Student: The target is a rhodanese-related sulfurtransferase from Hoeflea: MYWKQTRRQFLGAAAMLMITPHPAAASGLRDVTPRDAYEALETDPSIVVLDIRTPFEFKRGHIEGAINIDFYAKDFADRIMALEPGRTYVMYCHAGGRSHALMRAFTRTDFKDVMHIPAGFSGWRRERLPYVR

The starting nanobody, numbered sequentially along its chain, is: QVQLQESGGGLVQAGGSLRLSCAASGSISRFDEVGWYRQAPGKEREFVAGILAGGFTDYADSVKGRFTISRDNDTVYLQMNSLKPEDTAVYYCAAARYDSYSSDSEYQYWGQGTQVTVSS

Where do they meet?

Tutor: The structures and binding outcomes here are all computed, not measured. The target offers an aromatic loop at F71 and Y72, a greasy helical patch around F76, I80 and M81, and a helix bearing R98, R104 and R108. Each round is compared with the running best, initially this nanobody.

Student: Does L52->Y/S103->M tend to improve or spoil binding?

Tutor: It is predicted to spoil it badly, leaving no reliable pose. The binder's L52, in CDR2, rests against target F71 and A101, where tyrosine may be too bulky. S103 only grazes the target, but its edit could also contribute.

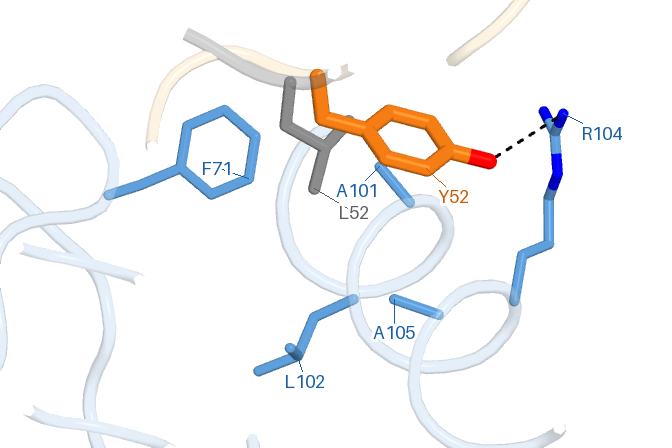
L52->Y near target F71 and A101, with the old side chain gray, the new one orange and target residues blue. In every panel, a dashed line is a polar contact in that particular model; the text counts only contacts that most of the models share.

Student: What does G54->S/D104->R do to binding?

Tutor: It weakens predicted binding, and the pose becomes uncertain. The binder's G54 makes a backbone hydrogen bond with target A77, perhaps helped by glycine's flexibility. The charge reversal in CDR3 may also suit this arginine-rich surface poorly.

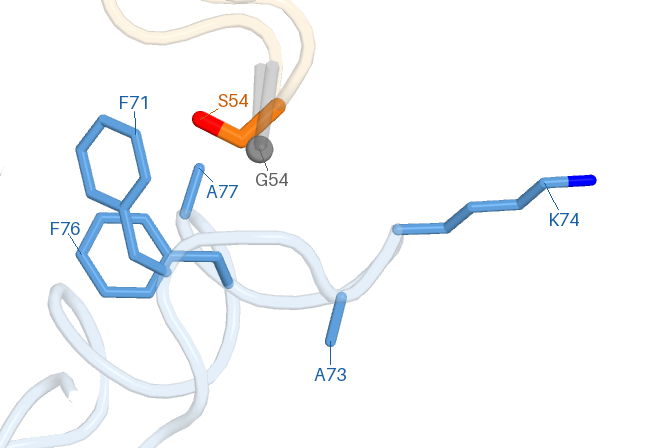
G54->S near target F71, F76 and A77.

Student: Does E33->W/L52->V/F56->W/D58->A reduce the binder's hold?

Tutor: Yes, the modelled hold drops sharply, with no convincing pose. The edits remove the acids paired with target R104 and R108 and reshape two hydrophobic contacts, so no single cause stands out.

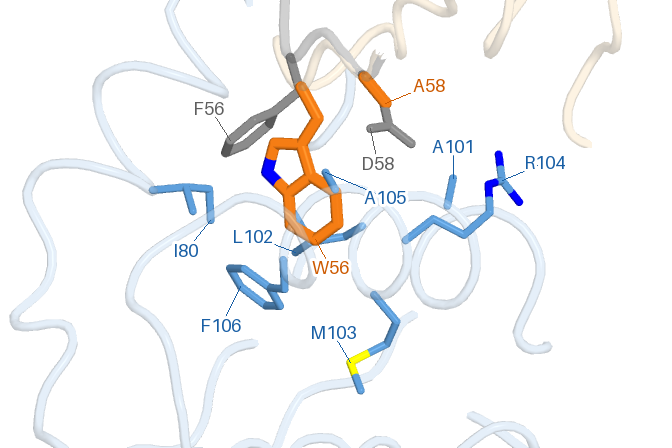
F56->W and D58->A on the earlier pose, near target I80, L102 and A105.

Student: Does Y98->S help or hurt?

Tutor: It is predicted to help, and becomes the running best. This CDR3 tyrosine lay against target F71, G97, R98 and A101; serine keeps only G97. The binder shifts, bringing its F47 onto target R108, L52 onto L102 and A53 onto Y72, while losing some contacts, including its D61 salt bridge to R108. The ring may have obstructed a better fit.

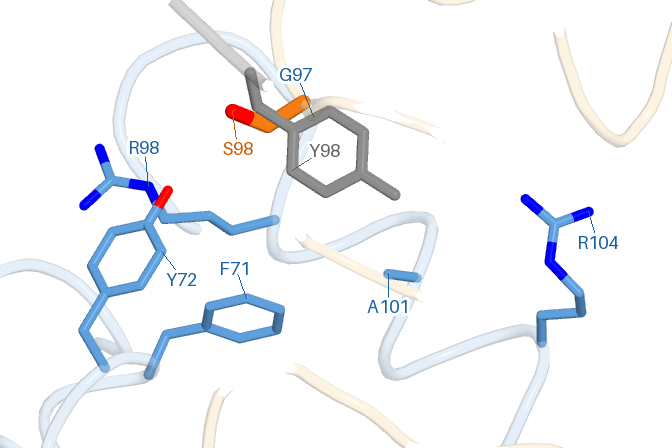
Y98->S near target F71, G97, R98 and A101.

Student: What is the effect of T57->A/S103->P?

Tutor: Predicted binding strengthens, and both edits carry forward. Binder position 57 has no steady contact before or after, and P103 merely brushes target H100. Proline might stiffen CDR3, but the contacts don't explain the gain.

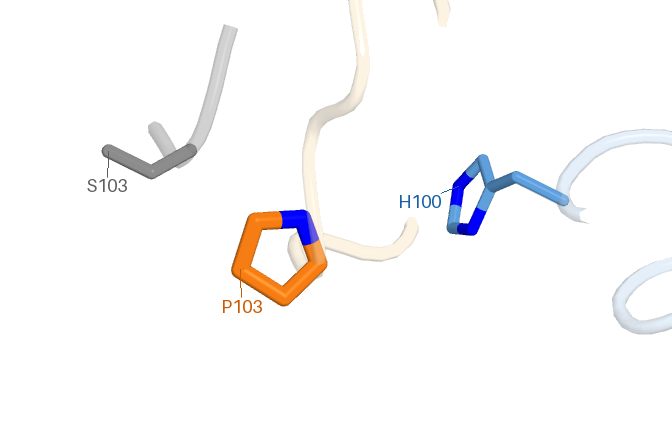
S103->P near target H100, with the old binder laid onto the new pose.

Student: Does G54->Y/D104->G loosen the hold?

Tutor: Yes, greatly, in the prediction, and no dependable pose emerges. The binder's G54 was bonding to the backbone of target F71 and A77, while its D104 had no steady contact. Crowding at 54 is plausible, though both positions again change together.

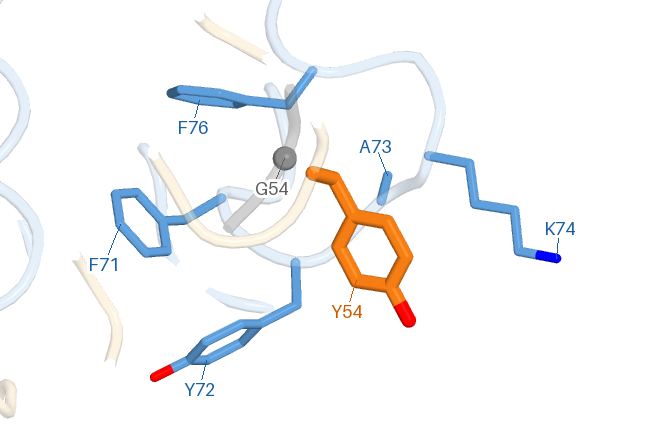
G54->Y near target F71, Y72 and F76.

Student: Does S98->D improve binding or spoil it?

Tutor: It is expected to spoil it. The binder's serine sat against target G97 and R98; aspartate scarcely reaches them and forms no salt bridge. Binder F56 also loses target F106. A nearby arginine is apparently not enough to make an acid useful.

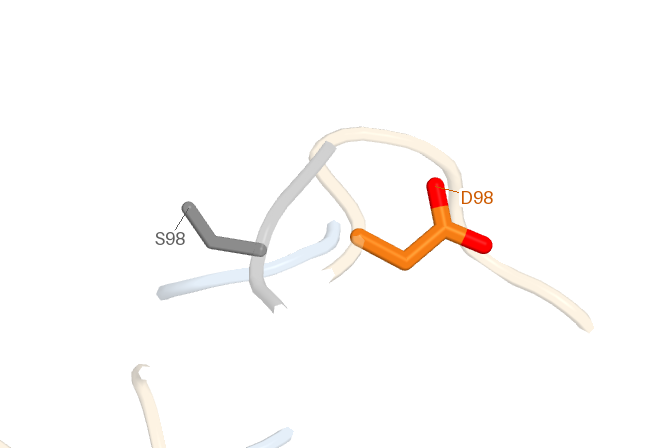
S98->D, with the old binder laid onto the new pose.

Student: What happens with L52->D/G55->R/S100->E/Y107->R?

Tutor: Computed binding weakens severely, without a trustworthy pose. Aspartate puts charge where leucine met target F71, A101 and L102, and arginine replaces a ring lying against target R104. Either could be costly, though the other edits aren't ruled out.

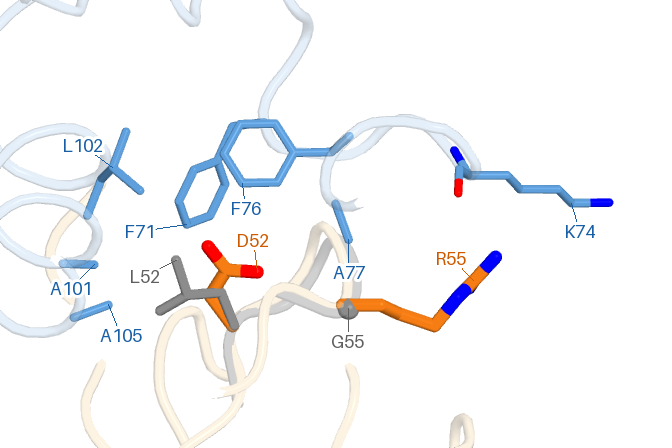
L52->D and G55->R on the earlier pose, near target F71, A77 and L102.

Student: Does D32->L/A96->G/S105->N/Y107->F weaken the grip?

Tutor: No, the predicted grip becomes firmer, making this the running best. In CDR1, L32 gives up a hydrogen bond to target Y72 but spans F71, Y72, G97 and R98, a surface that plausibly suits a nonpolar side chain. Binder F107 stays against target R104, N105 loses serine's backbone bond to it, and G96 makes no steady contact. The binder's D99 and Y101 gain backbone bonds to target G97 and A95, and D99 pairs with R98, although G54 loses its bond to A77. The four edits share the credit.

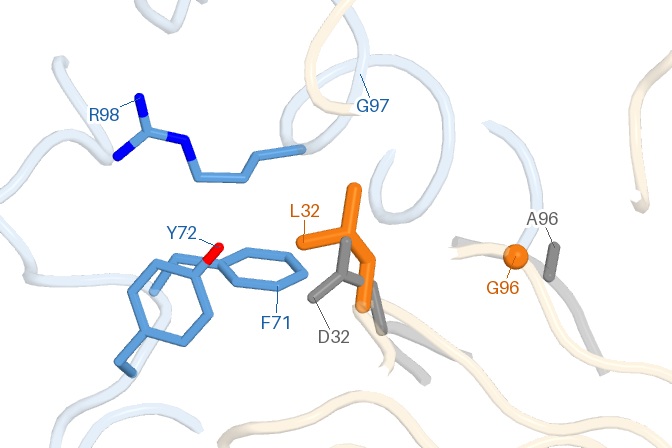
D32->L and A96->G near target F71, Y72, G97 and R98.

Student: Is A53->L/D99->L better or worse for binding?

Tutor: Seemingly neither, by prediction, so the running best stays. Binder L53 keeps target Y72 but loses F71. L99 retains the backbone bond to G97 without the R98 salt bridge. That bridge may be dispensable, or new contacts elsewhere may offset its loss.

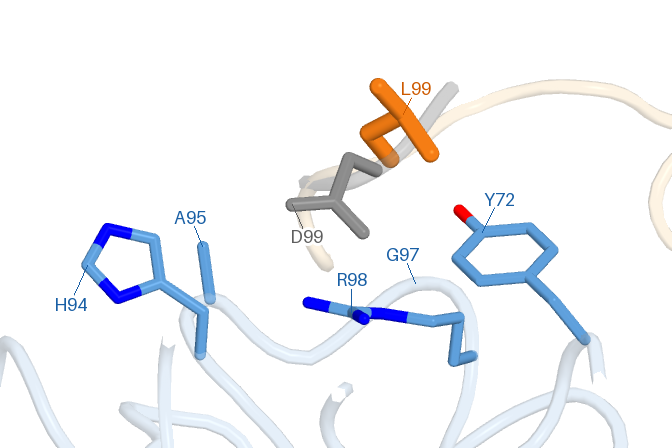
D99->L near target G97 and R98.

Student: What does L52->M/Y59->L/Y101->F/E106->Q do?

Tutor: It greatly weakens modelled binding. Binder M52 keeps leucine's partners, and position 59 still only skims target R108. However, F101 loses the backbone bond to target A95 and contact with G96 and P118, while neutral Q106 loses the R104 salt bridge. Those CDR3 losses are the likelier causes.

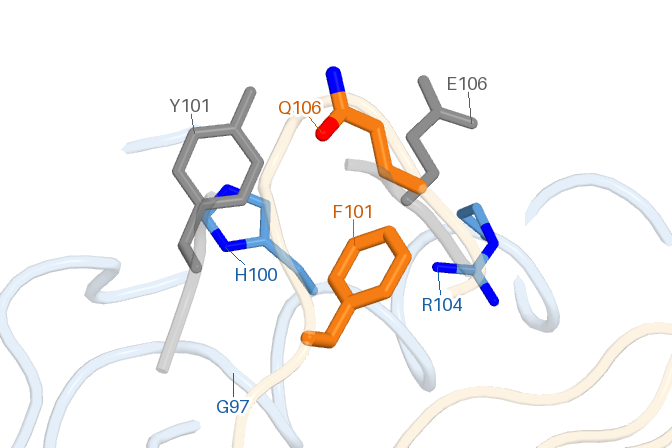
Y101->F and E106->Q near target G97, H100 and R104, with the old binder laid onto the new pose.

Student: Does Y101->N reduce the hold?

Tutor: Yes, the predicted hold is reduced. Tyrosine bonded to target A95 through its backbone and lay against G96, H100 and P118; asparagine makes no steady contact. The binder's D99 also loses its links to G97 and R98, suggesting that tyrosine anchors this stretch of CDR3.

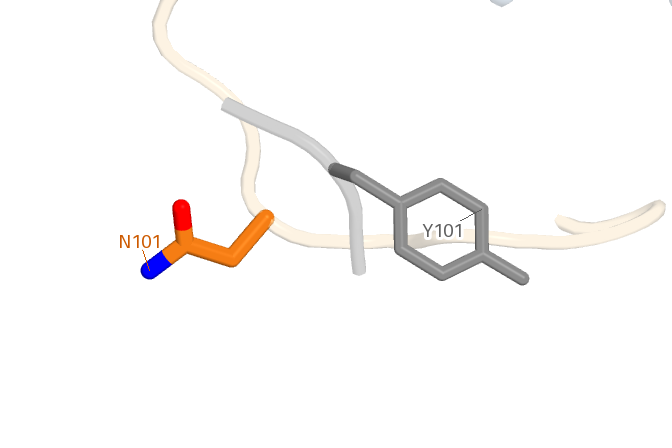
Y101->N, with the old binder laid onto the new pose.

Student: Does F56->L/F107->Y tend to help or harm binding?

Tutor: It is predicted to harm it. The smaller L56 keeps target F76, A77 and M81 but loses I80, A105 and T109. Either ring at binder position 107 meets R104, so poorer filling of the hydrophobic patch seems the likelier explanation.

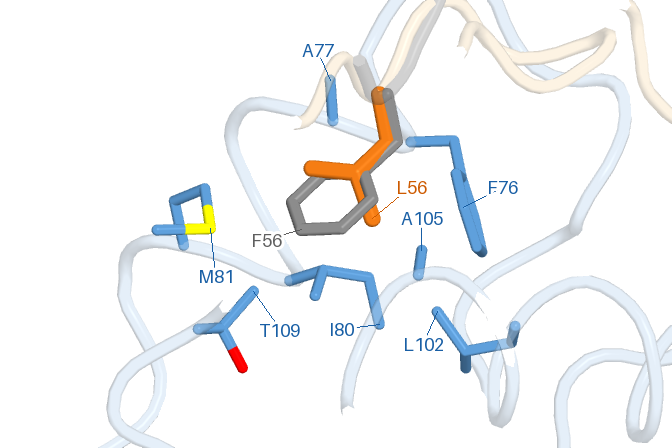
F56->L near target F76, I80, M81 and A105.

Student: How does L52->Y/G54->L/G55->L/Y101->D affect binding?

Tutor: Predicted binding falls steeply, and the pose is unresolved. CDR2 gains bulk beside target F71 and A77 while CDR3 loses its ring against H100 and P118. Their effects cannot be separated.

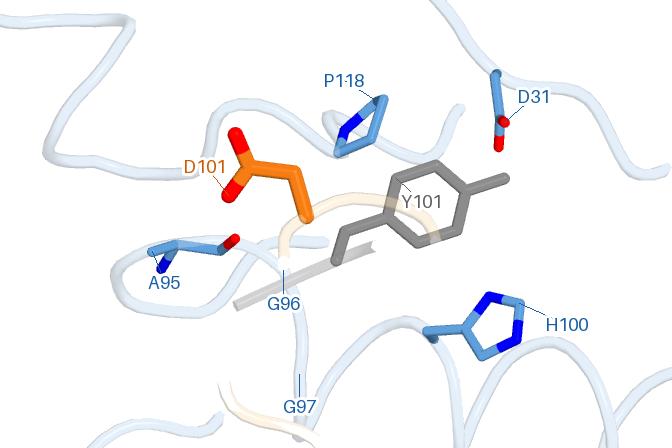
Y101->D near target A95, H100 and P118.

Student: Does D58->G/S98->M/Y101->K/E106->L lessen the hold?

Tutor: Yes, the computed hold is far weaker, with no credible pose. The binder loses acids paired with target R108 and R104, along with its Y101 ring, and gains bulk at 98. Any of these might contribute.

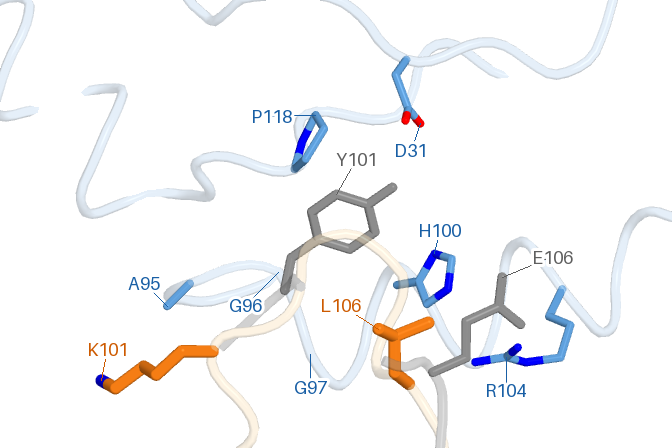
Y101->K and E106->L on the earlier pose, near target H100, R104 and P118.

Student: Which design is best overall?

Tutor: The one carrying D32->L/T57->A/A96->G/Y98->S/S103->P/S105->N/Y107->F. It is predicted to bind far better than the start, with a confidently modelled interface.

Its sequence is: QVQLQESGGGLVQAGGSLRLSCAASGSISRFLEVGWYRQAPGKEREFVAGILAGGFADYADSVKGRFTISRDNDTVYLQMNSLKPEDTAVYYCAAGRSDSYSPDNEFQYWGQGTQVTVSS

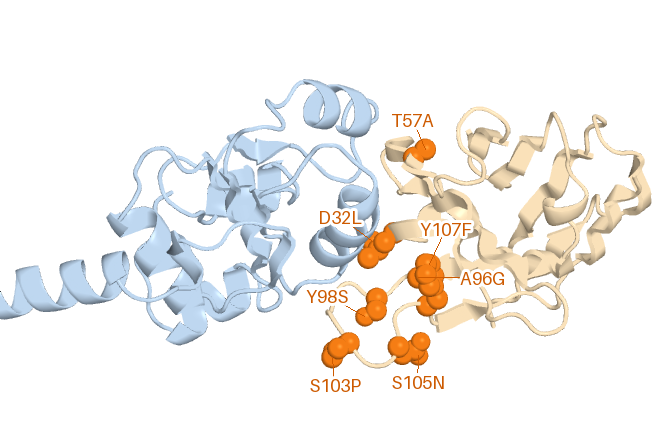
The final complex, with the target pale blue, the binder pale orange and side chains that differ from the start as orange spheres.

Student: What does this target want from a binder?

Tutor: The predictions favor hydrophobic binder residues L32 and L52 around target F71, and aromatic F56 across the F76, I80 and M81 patch. They favor acids at binder positions 33 and 106 facing target R104, and at 58 facing R108, with binder F107 and F47 against those same arginines. Single edits give the clearest evidence: serine at binder position 98 beats both tyrosine and aspartate, and tyrosine at 101, against target H100 and P118, beats asparagine.

They argue against bulk or charge at binder position 52, replacing G54, shrinking F56 and stripping the acids facing R104 and R108, though each of those cautions rests on combined edits.